Interviewer: What chemical problem does this site pose?

Designer: The target, an MI domain-containing protein from rosids, presents helices and loops where hydrophobic side chains lie among charged ones. Our nanobody has to cover the greasy patches while satisfying the polar groups it takes away from water. All structures and binding changes here come from a model's predictions, not from measurement.

Interviewer: The target sequence is: MAKGFSRVDQDAFKGGSDRIGGDLPRYKKDTVTIIQEYFLSDDILELIRSLENLGSLEYNSVFLKKLITLAMDRKNKEKEMASVLLSALHMEMFSTEDFINGFIMLLEST

The starting nanobody, numbered sequentially rather than by an antibody scheme, is: QLQLVESGGGLVQPGGSLRLSCEASGFPFGALYMGWYRQAPGKQRELVAYITLVDTTNYADSVKGRFTISRDNAKNTVYLQMNSLRPEDTAIYYCAKLKGSYPIPIPSYWGKGTPVTVSS

Predicted starting complex, target first:
């Protein structure tokens, strides 16, 4: 679990909190494009850059579900690329709660 | 293998300046989200500033206009330029590697800290 944030410190920041999520259908469309470009480029940093530019981090679980769903329809190389990306996102960007919620969403849709 | 090394702390008079540096190494995907925290004696560690992989910067209200976070990707180094220092800025300053979670990035790795004392 992450630690070290007080609520007073969180109230003092504006940057990340100014990015309120957009509409979900647009987010889903944009993430499909981002994931498809990743499968062509194998460029994790560019994908993370694209996610940061979207600024809709409250939808991280939706991104995870979409990534896994799209990878299920791909060949073994893209499946391996998706596995590496999941590891990178966990290390660099997404919380453990994001992963848990993403897997719950995936299970509920099957 | 993961390492964050702070430097540049010291003793400075009120109104003075210091520049802190944090060199990152061993991170497989780079030091994409980075932050500075501080902890005064007897107080909890508080976030001072952070920078994202697209160089968006964010500051605690208490340091806005006086502190600037920046980075040099070629050197894998993040900086905190601290100007117009006040006695209440006295603390141990920690570099941190963050995860880019909404709404505020979450610390995942810590440096050892570099002490800053602002005193007459």
């Amino acid at each position: 679990m992450a630690k070290g944030f007080s609520r007073v410190d969180q109230d003092a920041f504006k940057g990340g909190s100014d990015r309120i999520g957009g509409d979900l259908p647009r987010y889903k469309k944009d993430t499909v494009t981002i994931i498809q470009e990743y499968f062509l480029s194998d460029d994790i940093l560019e994908l993370i850059r694209s996610l940061e530019n979207l600024g809709s981090l409250e939808y991280n679980s939706v991104f995870l579900k979409k990534l896994i769903t799209l990878a299920m329809d791909r060949k073994n190389k893209e499946k391996e690329m998706a596995s590496v990306l999941l590891s990178a996102l966990h290390m660099e960007m997404f919380s453990t709660e994001d992963f848990i919620n993403g897997f719950i969403m995936l299970l509920e849709s099957t | 293998q993961l390492q964050l090394v702070e430097s540049g702390g010291g003793l400075v008079q009120p109104g003075g300046s210091l520049r802190l540096s944090c060199e990152a190494s061993g991170f497989p995907f780079g030091a994409l989200y980075m932050g500075w925290y501080r902890q005064a004696p007897g107080k909890q560690r508080e976030l001072v500033a952070y920078i994202t992989l697209v160089d968006t910067t964010n500051y605690a209200d208490s340091v806005k206009g006086r502190f600037t976070i920046s980075r040099d990707n070629a050197k894998n180094t993040v900086y905190l330029q601290m100007n117009s220092l006040r006695p209440e800025d006295t603390a141990i300053y920690y570099c941190a590697k963050l995860k880019g979670s909404y709404p505020i990035p979450i610390p995942s790795y810590w440096g050892k800290g570099t002490p800053v004392t602002v005193s007459s």

Each candidate is compared with the reference, the best design so far. What does K97→E in the binder's CDR3 do?

Designer: It is strongly disfavored by the calculation. The lysine forms a salt bridge with target E92, and with glutamate no reliable binding arrangement emerges. Repulsion between like charges is the likely cause.

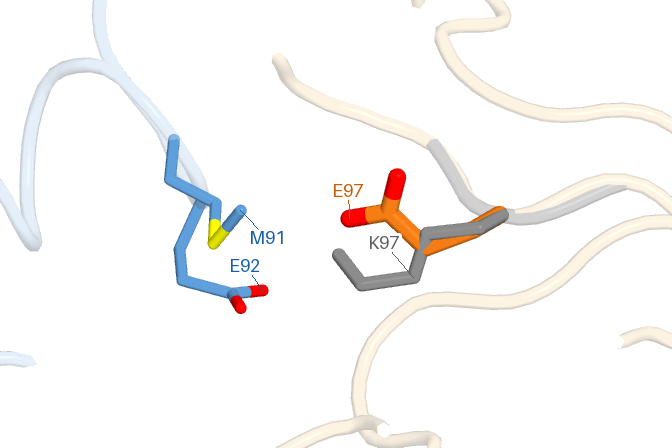
K97→E near target M91 and E92, with the variant laid onto the earlier pose, the old side chain gray, the new one orange and target residues blue. Here and below, any dashes link polar atoms that lie close in one sampled model; a bond that most other predictions lack is treated as absent in the text.

Interviewer: And P103→I, in the same loop?

Designer: Predicted binding is about the same, so the reference stays. Proline has no steady contact, whereas isoleucine rests against target Q10 and L57. The pose shifts, adding hydrogen bonds but shedding packing against target M91 and E52, which may even out.

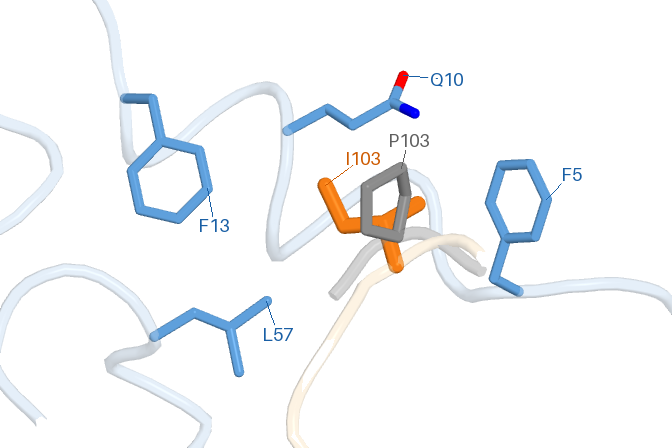
P103→I near target F5, Q10, F13 and L57, with the old binder laid onto the new pose.

Interviewer: What about its neighbor, Y102→S?

Designer: The calculation is indifferent. Tyrosine lies against target R19, L57 and E58, while serine only grazes L57. In this pose the ring apparently contributes little.

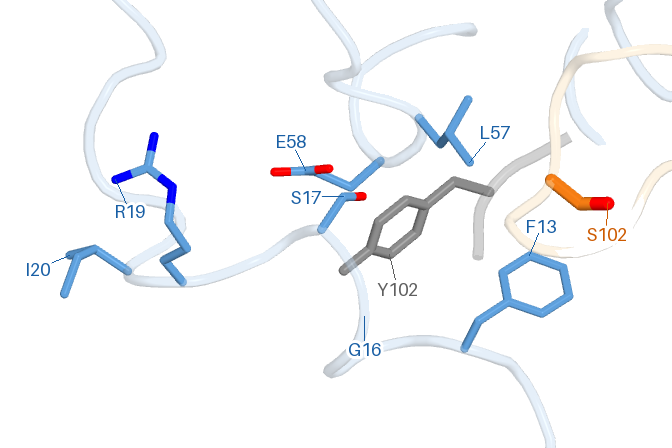
Y102→S with target residues including R19, L57 and E58.

Interviewer: How does L32→S fare in CDR1?

Designer: It is a predicted loss. Leucine contacts target L45, I48 and E92, and the serine candidate cannot be placed with confidence. A small polar group probably leaves that hydrophobic helix surface poorly covered.

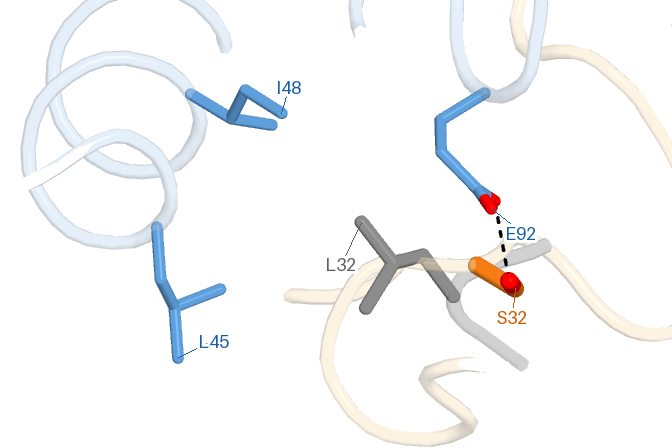
L32→S beside target L45, I48 and E92.

Interviewer: Back in CDR3, what happens with K99→L?

Designer: It is expected neither to help nor to hurt. Lysine hydrogen-bonds to the target backbone at H90 and F94. Leucine cannot, and instead sits against target M93 and S95. In the shifted pose, binder Y102 gains hydrogen bonds to target S95 and D98, perhaps compensating.

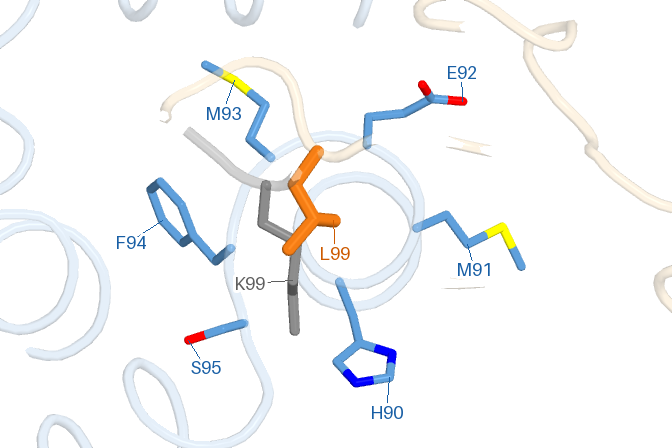
K99→L alongside target H90 through S95.

Interviewer: And G30→E in CDR1?

Designer: That is expected to hurt. Glycine only brushes target E92, and the glutamate candidate has no dependable pose. Either the added charge or the loss of glycine's backbone freedom could be responsible.

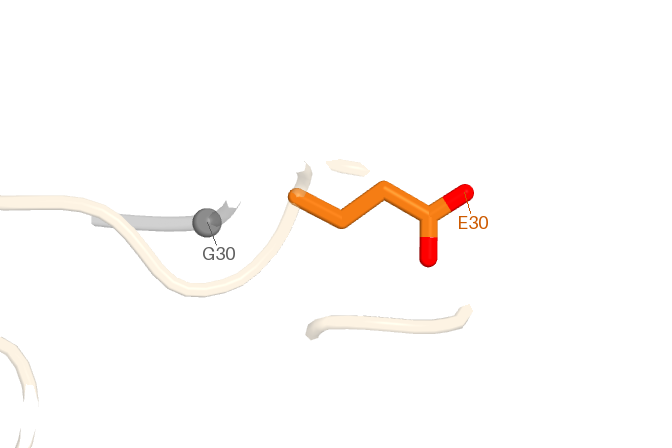
G30→E, with no target residue close enough to draw.

Interviewer: What does S101→G do in CDR3?

Designer: It is favored by the calculation and becomes the reference. Serine's side-chain hydrogen bond to the backbone of target M93 disappears, but the bond between their backbones remains, and glycine's backbone adds one to target N60. The pose shifts, and binder Y102 leaves target L57. Glycine's flexibility plausibly lets the loop settle more comfortably.

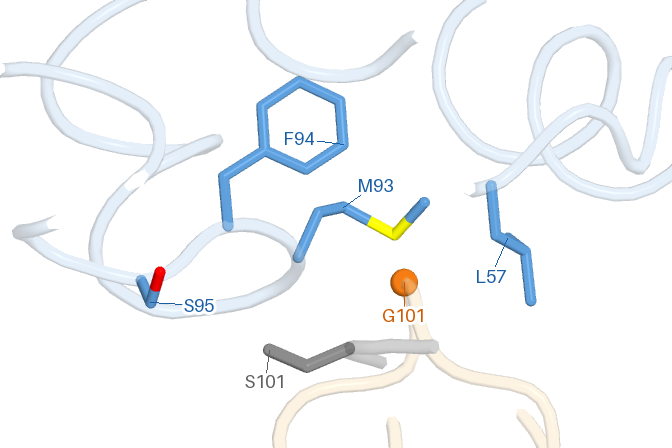
S101→G near target L57, M93, F94 and S95.

Interviewer: On that background, how about L53→E in CDR2?

Designer: The predicted loss is large. Leucine nestles against target I48 and E52, while glutamate yields no convincing pose. It would put a charge beside both a hydrophobic residue and another acid, probably a poor match for each.

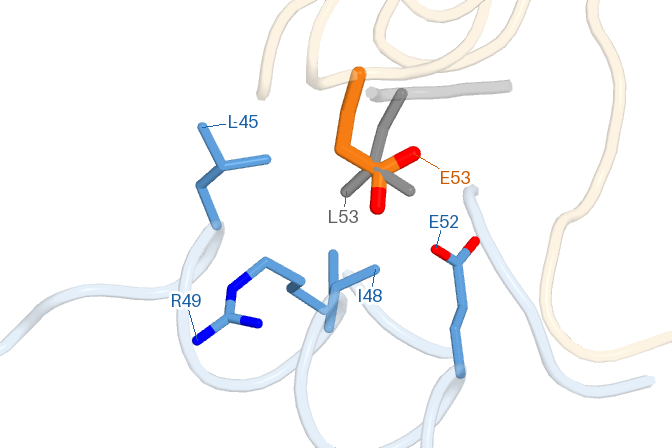
L53→E with target L45, I48, R49 and E52.

Interviewer: What if CDR1 takes G30→L?

Designer: The calculation disfavors it. Leucine, like glycine, hardly reaches target E92. The binder shifts, gaining packing on target M91 but losing the backbone bond from its G101 to target M93. Since acidic and hydrophobic replacements both fare worse, glycine's size or flexibility seems to matter.

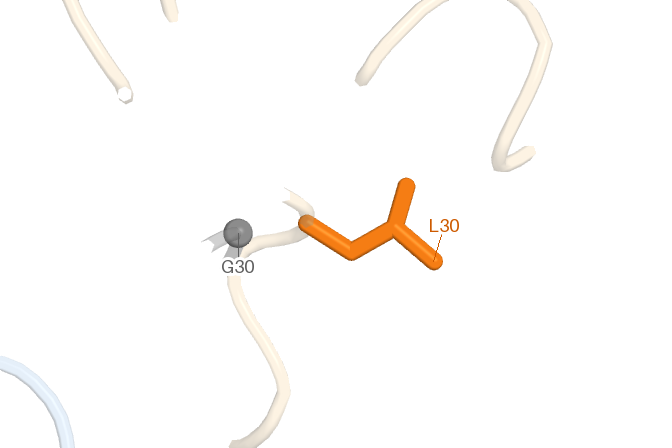
G30→L, with the old binder laid onto the new pose and no target residue near enough to draw.

Interviewer: And Y102→L in CDR3?

Designer: This change is expected to hurt. In the current reference, tyrosine hydrogen-bonds to target S95 and D98, whereas leucine merely skims L57, M93 and S95. Serine is tolerated in the starting design, where those bonds are absent, so tyrosine's value appears to depend on the loop's pose.

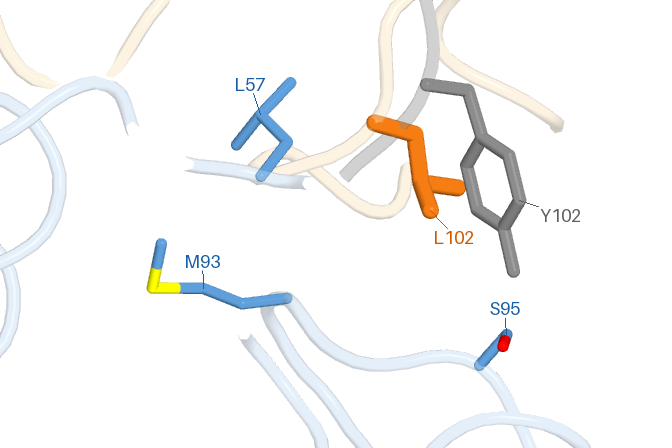
Y102→L near target L57, M93 and S95, with the old binder laid onto the new pose.

Interviewer: How does V54→W do in CDR2?

Designer: It leaves predicted binding roughly level, so valine stays. Valine touches target R49, and tryptophan extends to I48 and E52 as well. However, the pose moves and contacts elsewhere are traded, particularly around target M91, which may cancel the extra coverage.

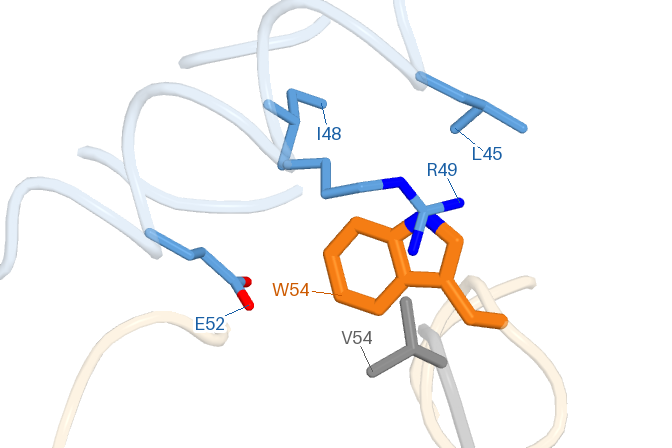
V54→W beside target L45, I48, R49 and E52.

Interviewer: And Y59→H, further along CDR2?

Designer: No real difference is predicted, and it is not kept. That fits a position where neither side chain holds a steady contact with the target.

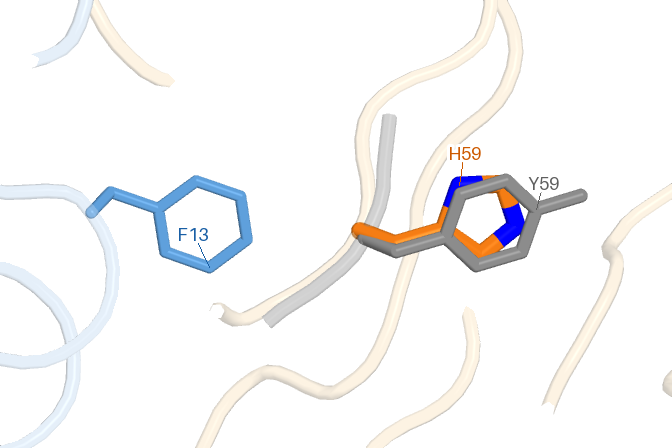
Y59→H with target F13.

Interviewer: What comes of F27→W in CDR1?

Designer: A predicted gain, which is carried forward. Phenylalanine scarcely reaches target M91, but tryptophan packs against it, while binder F29 gives up its own contact there. The broader ring probably offers methionine a better surface.

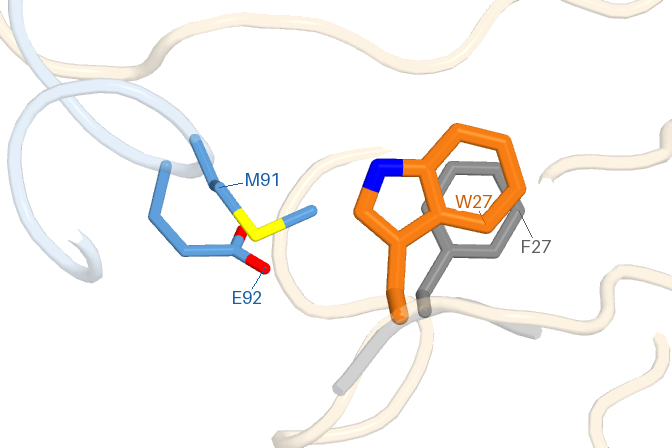
F27→W near target M91 and E92.

Interviewer: And nearby F29→Y?

Designer: The calculation favors it, so it joins the reference. Phenylalanine contacts target I44, L45 and A88, and tyrosine retains I44 and A88. No new hydrogen bond appears, and the contacts do not explain the improvement.

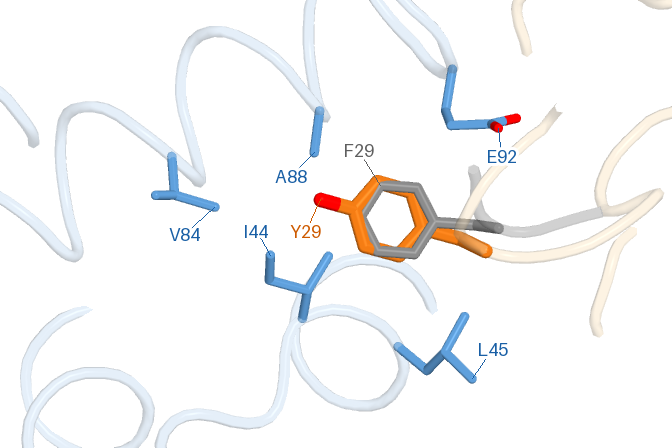
F29→Y among target I44, L45, V84, A88 and E92.

Interviewer: How does P103→I fare in this reference's CDR3?

Designer: Here it is a predicted loss, though neutral in the starting design. Both residues touch target L57, so the contacts offer no explanation. Proline's rigidity may matter more with glycine at binder position 101.

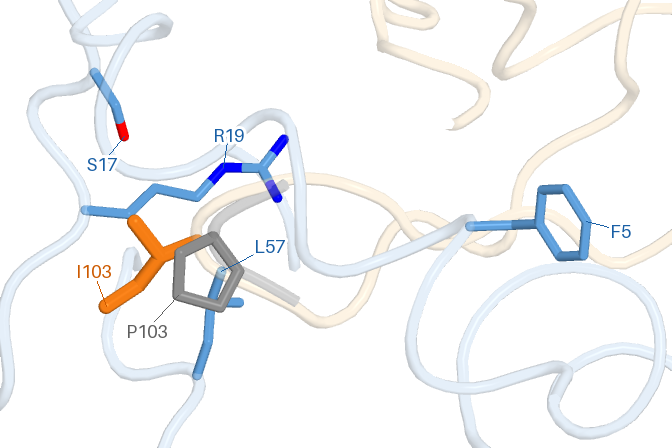
P103→I with target F5, S17, R19 and L57.

Interviewer: What about Y29→S in CDR1?

Designer: It is expected to hurt badly. The ring covering target I44 and A88 is gone, and no trustworthy pose remains. With phenylalanine workable and tyrosine preferred, this patch appears to want a large aromatic group, for which a hydroxyl alone is no substitute.

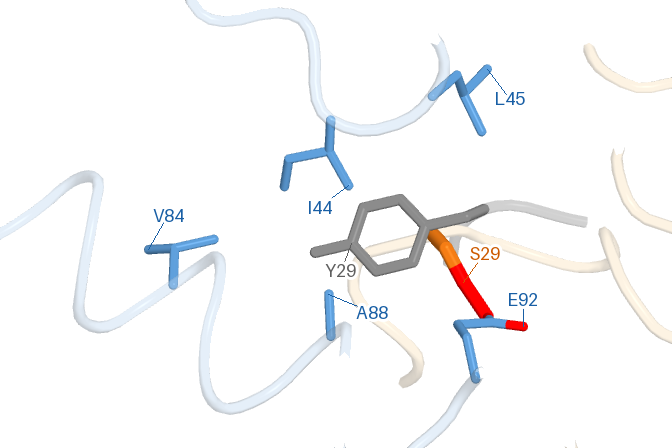
Y29→S near target I44, L45, V84, A88 and E92.

Interviewer: And L98→Y in CDR3?

Designer: That is heavily disfavored by the calculation. Either residue makes only glancing contact with target E92, but the pose shifts and binder G101 loses its backbone bonds to target N60 and M93. Leucine may support the loop's shape in a way the bulkier ring cannot.

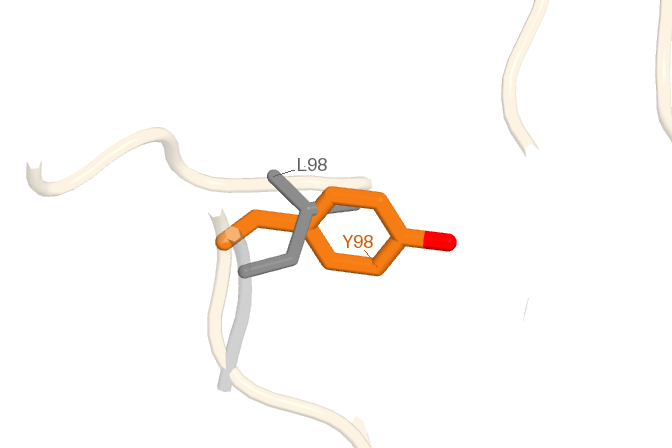
L98→Y, with no target residue within drawing distance.

Interviewer: What does V54→E do in CDR2?

Designer: It brings a predicted loss. Glutamate keeps valine's contact with target R49 and adds a salt bridge to it, yet the binder moves and its G101 again loses those backbone bonds. The local attraction seems not to repay that disruption, and nearby target E52 may also repel the acid.

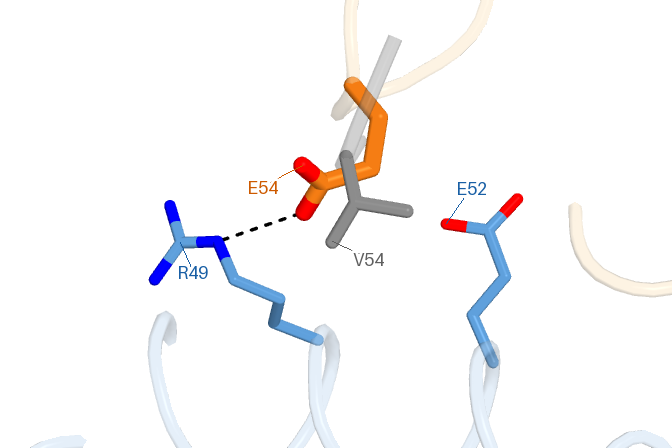
V54→E beside target R49 and E52.

Interviewer: And N58→Y, also in CDR2?

Designer: The calculation disfavors it. Asparagine rests against target F13, while tyrosine finds no lasting contact. The larger side chain may not fit the same space.

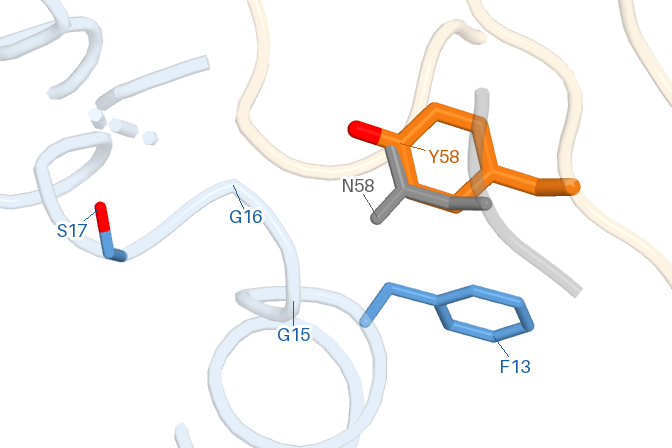
N58→Y with target F13, G15, G16 and S17.

Interviewer: Which design comes out best overall?

Designer: The one carrying F27→W/F29→Y/S101→G. It shows a large predicted gain over the start, although its modelled interface is only moderately confident.

Its sequence is: QLQLVESGGGLVQPGGSLRLSCEASGWPYGALYMGWYRQAPGKQRELVAYITLVDTTNYADSVKGRFTISRDNAKNTVYLQMNSLRPEDTAIYYCAKLKGGYPIPIPSYWGKGTPVTVSS

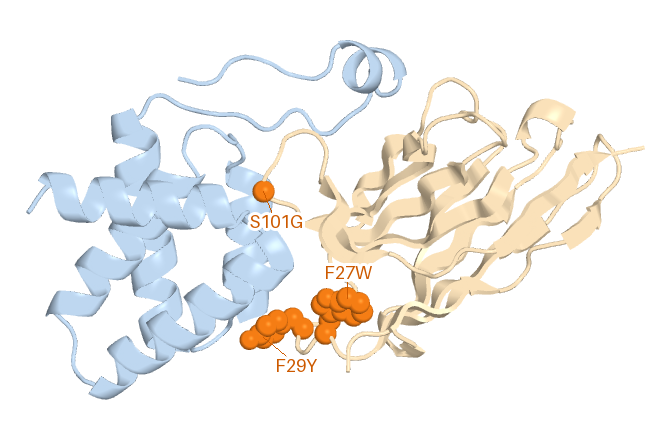
The final complex, with the target pale blue, the binder pale orange and the side chains that differ from the start as orange spheres.

Interviewer: So what does this target want from a binder?

Designer: The predictions favor hydrophobic cover for its helices: binder W27 on target M91, Y29 on I44 and A88, and leucines at binder positions 32 and 53 over target L45 and I48. They also favor a positive charge at binder position 97, facing target E92.

In CDR3, they prefer a flexible G101 whose backbone bonds to target N60 and M93. With that in place, they favor binder Y102 for hydrogen bonds to target S95 and D98, and retaining binder L98 and P103. Elsewhere in the binder, G30 and N58 are preferred to the replacements tried.

They argue against glutamate at binder positions 30, 53, 54 and 97, serine at 29 or 32, and tyrosine at 58 or 98. An added contact, even a salt bridge, is not expected to help if it costs CDR3 its backbone hydrogen bonds.